A nanobody against the active-site face of thioredoxin

The active-site face of thioredoxin posed a mixed chemical problem. A binder had to cover an exposed tryptophan and a nonpolar patch, satisfy the backbone groups of open loops, and accommodate nearby aspartates, which are costly to take out of water. The target was a gammaproteobacterial thioredoxin, and the binder was a nanobody of 118 residues.

Target sequence: MGIDGERYISGDNMKSLLKFEADWCGPCQQLKPIVKQHISDHPDVVLDTVNVDDPQRADLVVEHGVRAIPTLVLLEDGEVKARHQSTLPAPQLDVFVSQ

Starting nanobody: EVQLQASGGGLVQPGGSLRLSCAASGITISTSVMSWYRQAPGKQREVVATIYVDGSTLYQDSVEGRFTISRDMAKNTVYLQMNSLKPEDTAVYFCNAIDVANGFLFYWGQGTQVTVSS

Predicted complex (target, then binder):
Amino acid sequence: MGIDGERYISGDNMKSLLKFEADWCGPCQQLKPIVKQHISDHPDVVLDTVNVDDPQRADLVVEHGVRAIPTLVLLEDGEVKARHQSTLPAPQLDVFVSQ
Amino acid sequence: EVQLQASGGGLVQPGGSLRLSCAASGITISTSVMSWYRQAPGKQREVVATIYVDGSTLYQDSVEGRFTISRDMAKNTVYLQMNSLKPEDTAVYFCNAIDVANGFLFYWGQGTQVTVSS
Repeated sequence: MGIDGERYISGDNMKSLLKFEADWCGPCQQLKPIVKQHISDHPDVVLDTVNVDDPQRADLVVEHGVRAIPTLVLLEDGEVKARHQSTLPAPQLDVFVSQ
Repeated sequence: EVQLQASGGGLVQPGGSLRLSCAASGITISTSVMSWYRQAPGKQREVVATIYVDGSTLYQDSVEGRFTISRDMAKNTVYLQMNSLKPEDTAVYFCNAIDVANGFLFYWGQGTQVTVSS
């Protein structure tokens, strides 16, 4: 995130990373710092973290066909580009997001 | 094959009670996080109650004190006791399992209709 809070691109191709997790999920905790670092290095990527225990977000679990946690969904301009189940190391996350 | 069979829905007057059952096969509920979800017409699905592997529970604020989630390990079955039912509890209720022992995989049962109406 830039200090001024402005995005590099407004209204253009928007890349979003949707992350499904739970606090009681060990692999989810392993993924947290990896994703946090990636977002810090790539301020053009918007992170949306969905806790499966959140009653207001349960519809997203169904909508995206989540079959396990953690799950990452890469969206570009609101369209699903890719999905990944389970944790992954930082180099693989970089490849995943670059699609 | 994992199956979650939800039952016990029906029509009940306001203030009434129902008990939902979710019979599981193909997974062991003692090593799963079990939840009840509901979806009212035209609304998004929401989690209502969860029972964790250690037996602790979590409830949506609107049902806490009225609903109780519980497990029978011998029958591999999860229950939702619903008391003091209100018209706003009208929904299709779904059982969900997350298999902690096997990759945190999600499983859903078919819904059972609960209707609270005078």

Every structure and every effect on binding came from a model's assessment of the interface, not from measurement. Residues are numbered sequentially along each chain, without an antibody numbering scheme.

In the starting model, the binder's three CDR loops gathered around target W24, CDR3 ran along target R67 to I69, and the framework met target P55, A58, D59 and V62. Each design was made from the best one so far, called the template, and compared with it.

Design 1. Y52M replaced a CDR2 tyrosine that lay against target W24 and hydrogen-bonded to target D53. The variant was predicted to bind far less tightly than the template and was set aside. The model could not place it reliably on the target. Methionine has neither a ring nor a side-chain hydrogen-bond donor, so it probably could not fill the tyrosine's double role.

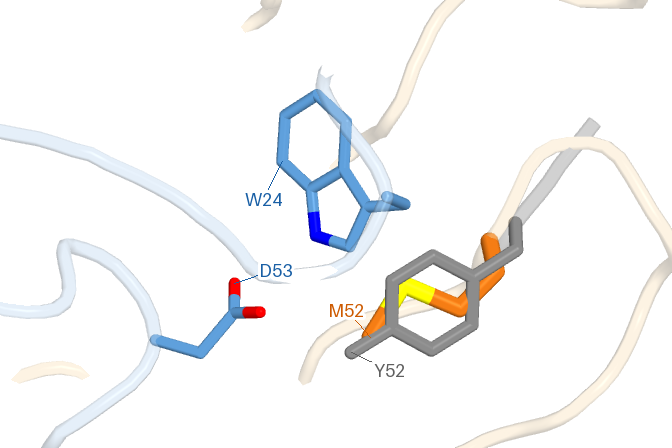
Y52M beside target W24 and D53, with the old side chain in gray, the new one in orange and target residues in blue. In every panel, a dashed line is a polar contact in that particular model; the text goes by what most predictions agree on, which may be fewer bonds.

Design 2. L105N and F106Y were made together in CDR3. Binder L105 only grazed target R67 and A68, whereas F106 sat among target V52, V61 and V66 through I69, its backbone hydrogen-bonded to that of R67. Predicted association was strongly disfavored relative to the template, which was retained. No dependable binding geometry emerged. A hydroxyl may have been costly in this nonpolar patch, but neither substitution was tested alone.

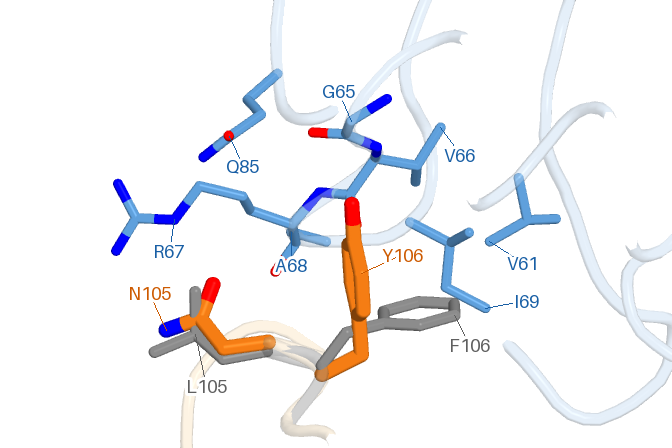
L105N and F106Y overlaid on the template's pose, near target V61, G65 through I69, and Q85.

Design 3. V33I enlarged a CDR1 valine that touched target W24. In the prediction, this variant underperformed the template by a wide margin and was dropped. Its position on the target was uncertain. So large an effect from one added carbon suggested that there was little spare room beside the tryptophan.

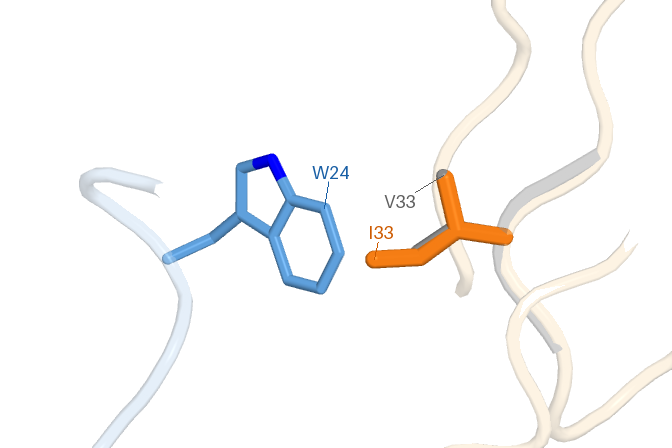
V33I overlaid on the template's pose, beside target W24.

Design 4. I98M changed a CDR3 isoleucine that also rested on target W24. The computed verdict was strongly detrimental, and the template stood. The modelled complex was too uncertain to yield contacts. Methionine is about as large as isoleucine but unbranched and more flexible, so shape may have mattered as well as hydrophobicity.

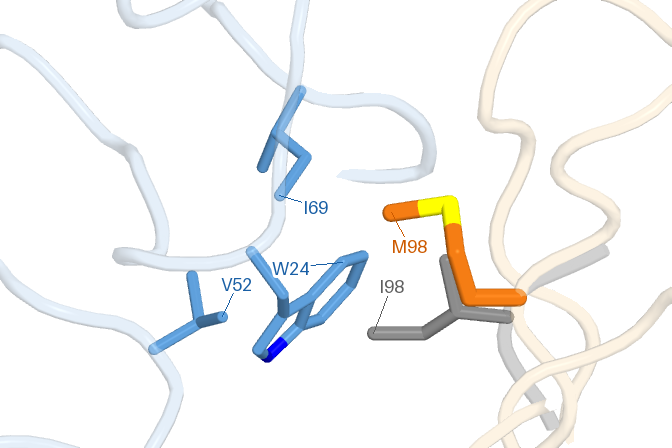
I98M with target W24, V52 and I69.

Design 5. F106E put a carboxylate in place of the binder's ring among target V52, V61 and V66 through I69. Predicted binding fell steeply, and the substitution was discarded. The model found no convincing arrangement of the pair. Although target R67 was close, the patch was mostly nonpolar and probably offered little compensation for burying a charge.

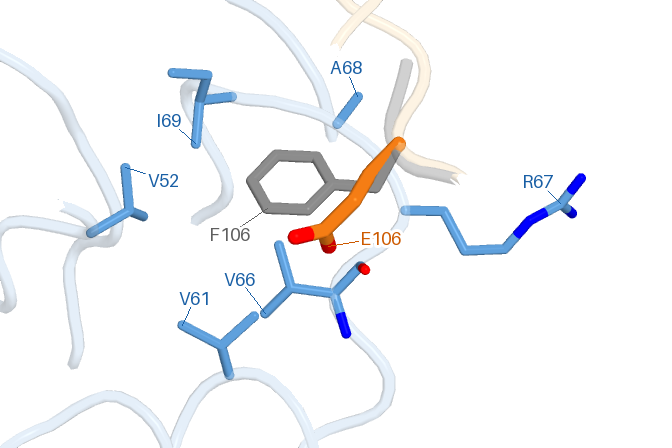
F106E overlaid on the template's pose, with target V52, V61 and V66 through I69.

Design 6. F104L and F106M removed both CDR3 phenylalanines. Binder F104 had covered target W24, C25, P27 and I69 and made a backbone hydrogen bond with I69, while F106 occupied the patch around target V61 and V66. The pair made for a much worse predicted binder and was not kept. No trustworthy complex was obtained. Lost aromatic packing was a plausible cause, though this design could not show at which position.

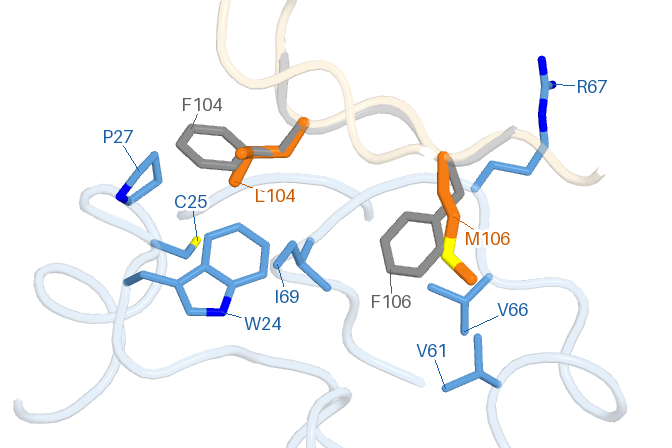
F104L and F106M overlaid on the template's pose, with target W24, C25, P27, V61, V66, R67 and I69.

Design 7. G103P altered a CDR3 glycine that only brushed target A68 and I69. This variant was expected to bind far more weakly than the template, so the starting sequence remained in use. Its docking was unresolved. Proline restricts the backbone and may have distorted the loop just ahead of binder F104.

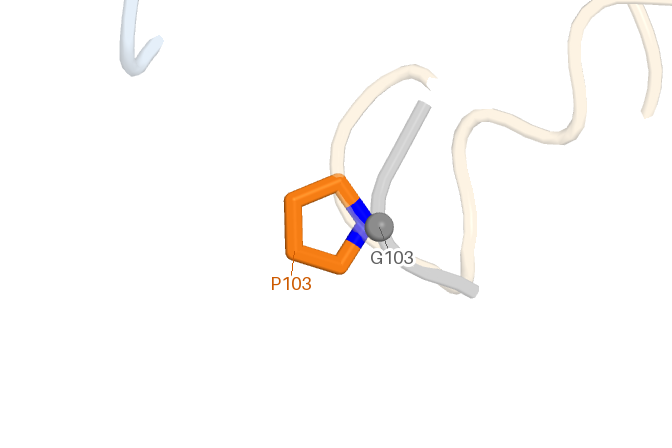
G103P overlaid on the template's pose, with no target residue near enough to be drawn.

Design 8. G103L and F106M changed that same glycine, at the edge of target A68 and I69, and the phenylalanine in the nonpolar patch. Predicted association was favored over the template, and this design took its place. Binder L103 still made only glancing contact. M106 kept the packing against target V61, V66 and R67 and the backbone bond to R67, but gave up V52, A68 and I69. These contacts did not explain the gain, and neither substitution could be credited alone. Because methionine was acceptable here, F104L became the likelier culprit in design 6.

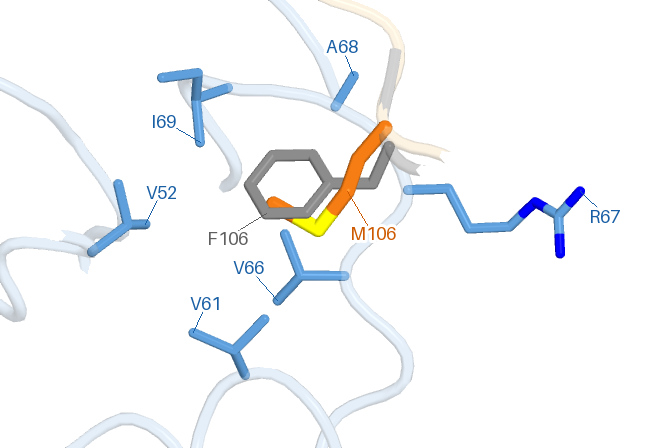
F106M with target V52, V61 and V66 through I69.

Design 9. L103F exchanged the binder's new leucine, which skimmed target A68 and I69, for an aromatic residue. Modelled binding paralleled that of the template, and leucine stayed. The ring touched the same residues just as lightly, suggesting that extra bulk here found little target surface to use.

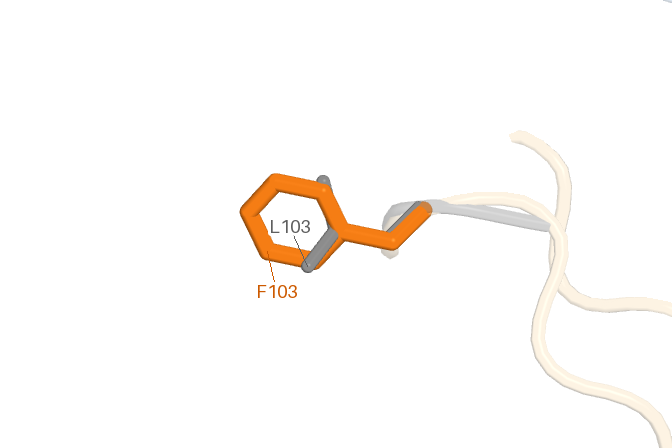
L103F, with no target residue close enough to be shown.

Design 10. F104Y added a hydroxyl to the binder ring lying on target W24, C25, P27 and I69. The computed verdict was beneficial, and Y104 entered the template. Tyrosine preserved that packing and the backbone bond with I69, and added a hydrogen bond to the backbone of target G26. The gain probably came from reaching a polar partner in the active-site motif without sacrificing the ring.

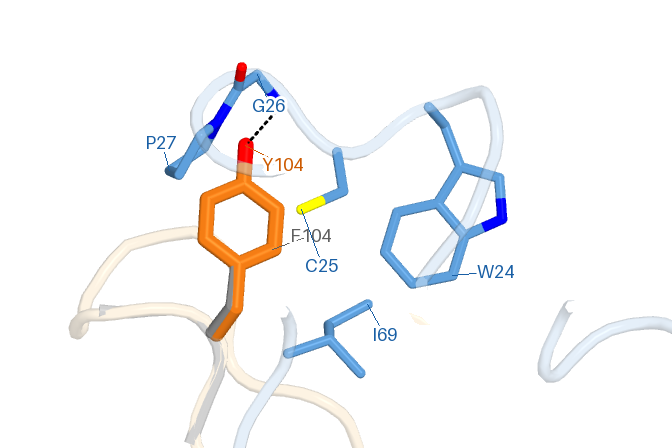
F104Y with target W24, C25, G26, P27 and I69.

Design 11. Y52H placed a smaller ring at the CDR2 position that contacted target W24 and hydrogen-bonded to target D53. With histidine in place, predicted binding rose, and the substitution was carried forward. H52 maintained both interactions, and binder L58 now settled against D53. The shorter side chain may have let CDR2 sit closer while supplying the ring and donor that methionine had lacked.

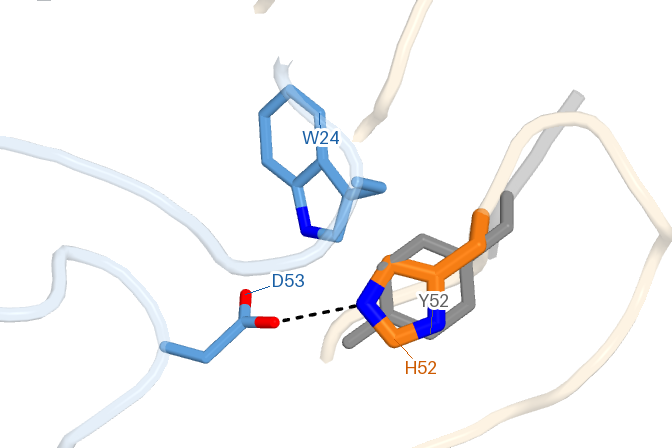
Y52H beside target W24 and D53.

Design 12. L58K introduced a positive charge at the CDR2 leucine resting on target D53. It made for a worse predicted binder, and the template was unchanged. The lysine hardly contacted D53, and no salt bridge appeared. It seemed to have surrendered useful packing without gaining a well-placed charge pair.

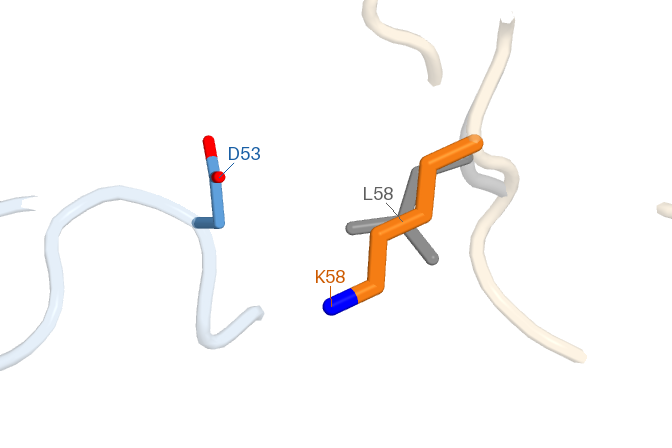
L58K beside target D53.

Design 13. V100Y put a large aromatic residue in place of a CDR3 valine that leaned on target W24. The variant was predicted to bind much less tightly than the template and was not adopted. Y100 had no consistent contact with the target. The ring probably did not fit the space that valine had filled.

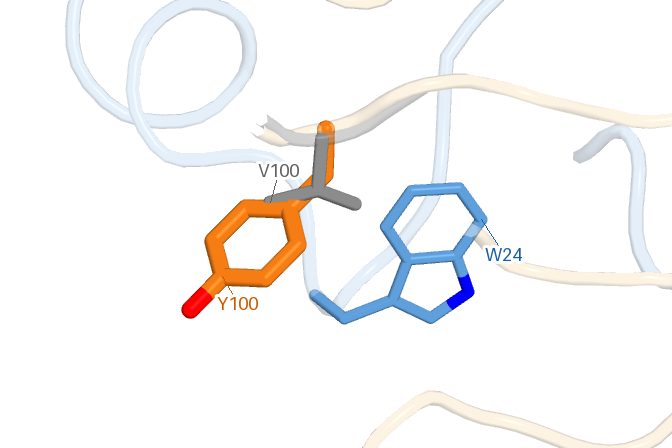
V100Y beside target W24.

Design 14. L58Y replaced the binder leucine against target D53 with tyrosine. Modelled association was heavily disfavored relative to the template, so leucine again stayed. Y58 merely grazed target D53 and P55. Binder H52 lost its hydrogen bond to D53, and the backbone bond between binder R45 and target D59 also disappeared. These wider losses suggested that the bulky ring had shifted the nanobody's seating.

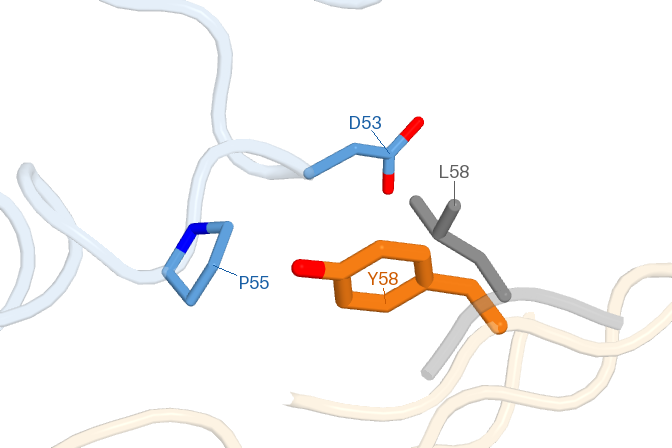
L58Y with target D53 and P55.

Design 15. V33E and L105Y changed the CDR1 valine on target W24 and the CDR3 leucine at the fringe of target R67 and A68. The variant's computed binding fell far short of the template's, and neither substitution was kept. E33 still touched W24 and Y105 now packed against A68, but binder H52 lost both its W24 contact and its bond to target D53. A carboxylate beside the tryptophan may have disturbed the histidine, although a contribution from L105Y could not be excluded.

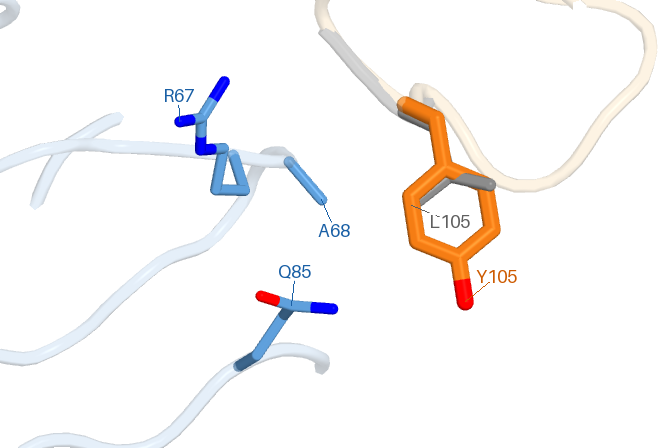
L105Y with target R67, A68 and Q85.

Design 16. Y104N removed the binder ring that covered target W24, C25, P27 and I69, along with its hydroxyl bonded to G26. The prediction judged it detrimental, and tyrosine remained. N104 kept the packing and backbone bond with I69 and added a side-chain bond to that residue's backbone, but no longer engaged W24 through P27. Binder H52 also left target W24, and binder R45 lost its backbone bond with target D59. A new hydrogen bond apparently could not replace the ring's coverage.

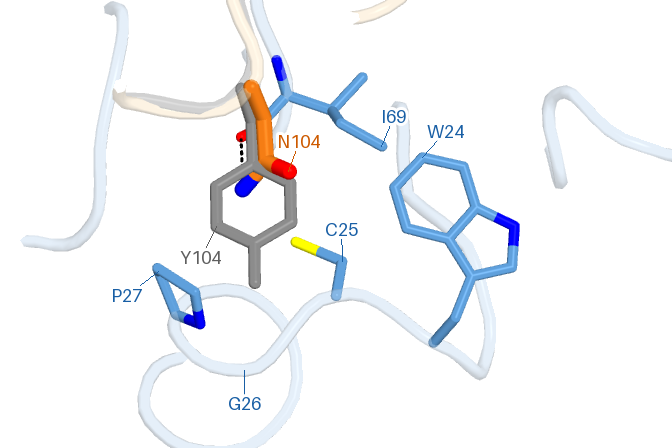
Y104N with target W24, C25, G26, P27 and I69.

Design 17. I98T put a smaller, polar residue in place of the CDR3 isoleucine, which in this template touched both target W24 and I69. With threonine in place, predicted binding fell, and the template was kept. T98 reached only W24, and binder M106 lost its packing on target V61 and V66. Taken with I98M, this suggested that both the branching and the nonpolar bulk of isoleucine helped brace CDR3.

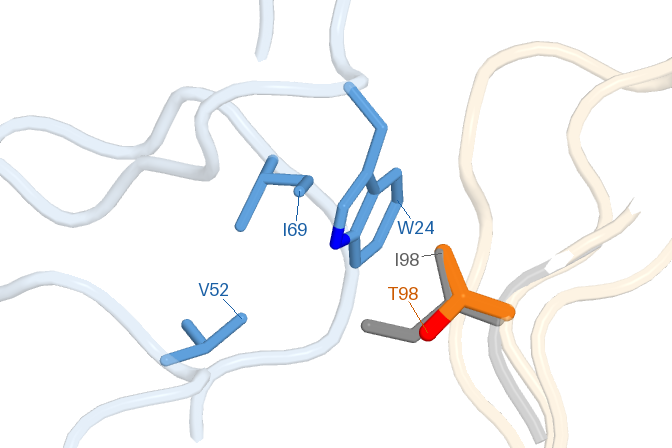
I98T with target W24, V52 and I69.

The best overall was design 11, which carried Y52H, G103L, F104Y and F106M. It was predicted to bind far better than the starting nanobody, and its interface was modelled with confidence.

Final sequence: EVQLQASGGGLVQPGGSLRLSCAASGITISTSVMSWYRQAPGKQREVVATIHVDGSTLYQDSVEGRFTISRDMAKNTVYLQMNSLKPEDTAVYFCNAIDVANLYLMYWGQGTQVTVSS

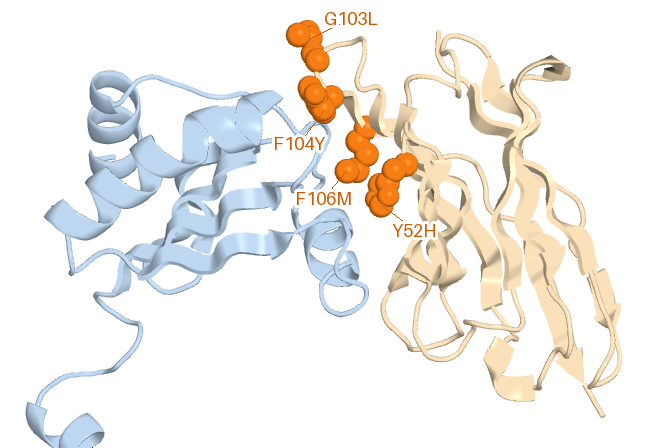
The whole final complex, with the target in pale blue, the binder in pale orange and the side chains that differ from the start as orange spheres.

The predictions favored a binder that fitted closely around target W24, with branched, nonpolar V33, I98 and V100 and with rings that could also hydrogen-bond. Histidine did best at binder position 52, linking target W24 and D53, with binder L58 alongside. Tyrosine did best at position 104, covering the active-site residues and reaching the backbone of target G26.

Along the neighboring target loop, the favored designs kept CDR3's backbone bonds to target R67 and I69 and a nonpolar side chain at binder position 106. The best combination paired methionine there with leucine at 103, where phenylalanine served about equally well. Framework residues Y37, Q44, R45, V47 and W108 completed the interface against target P55, A58, D59 and V62, but were never varied.

The predictions argued against extra bulk at binder positions 33 and 100, lysine or tyrosine at 58, methionine or threonine at 98, proline at 103, a negative charge at 106, and loss of the ring at 52 or 104. Polar groups were favored where they found a partner and left the surrounding packing intact.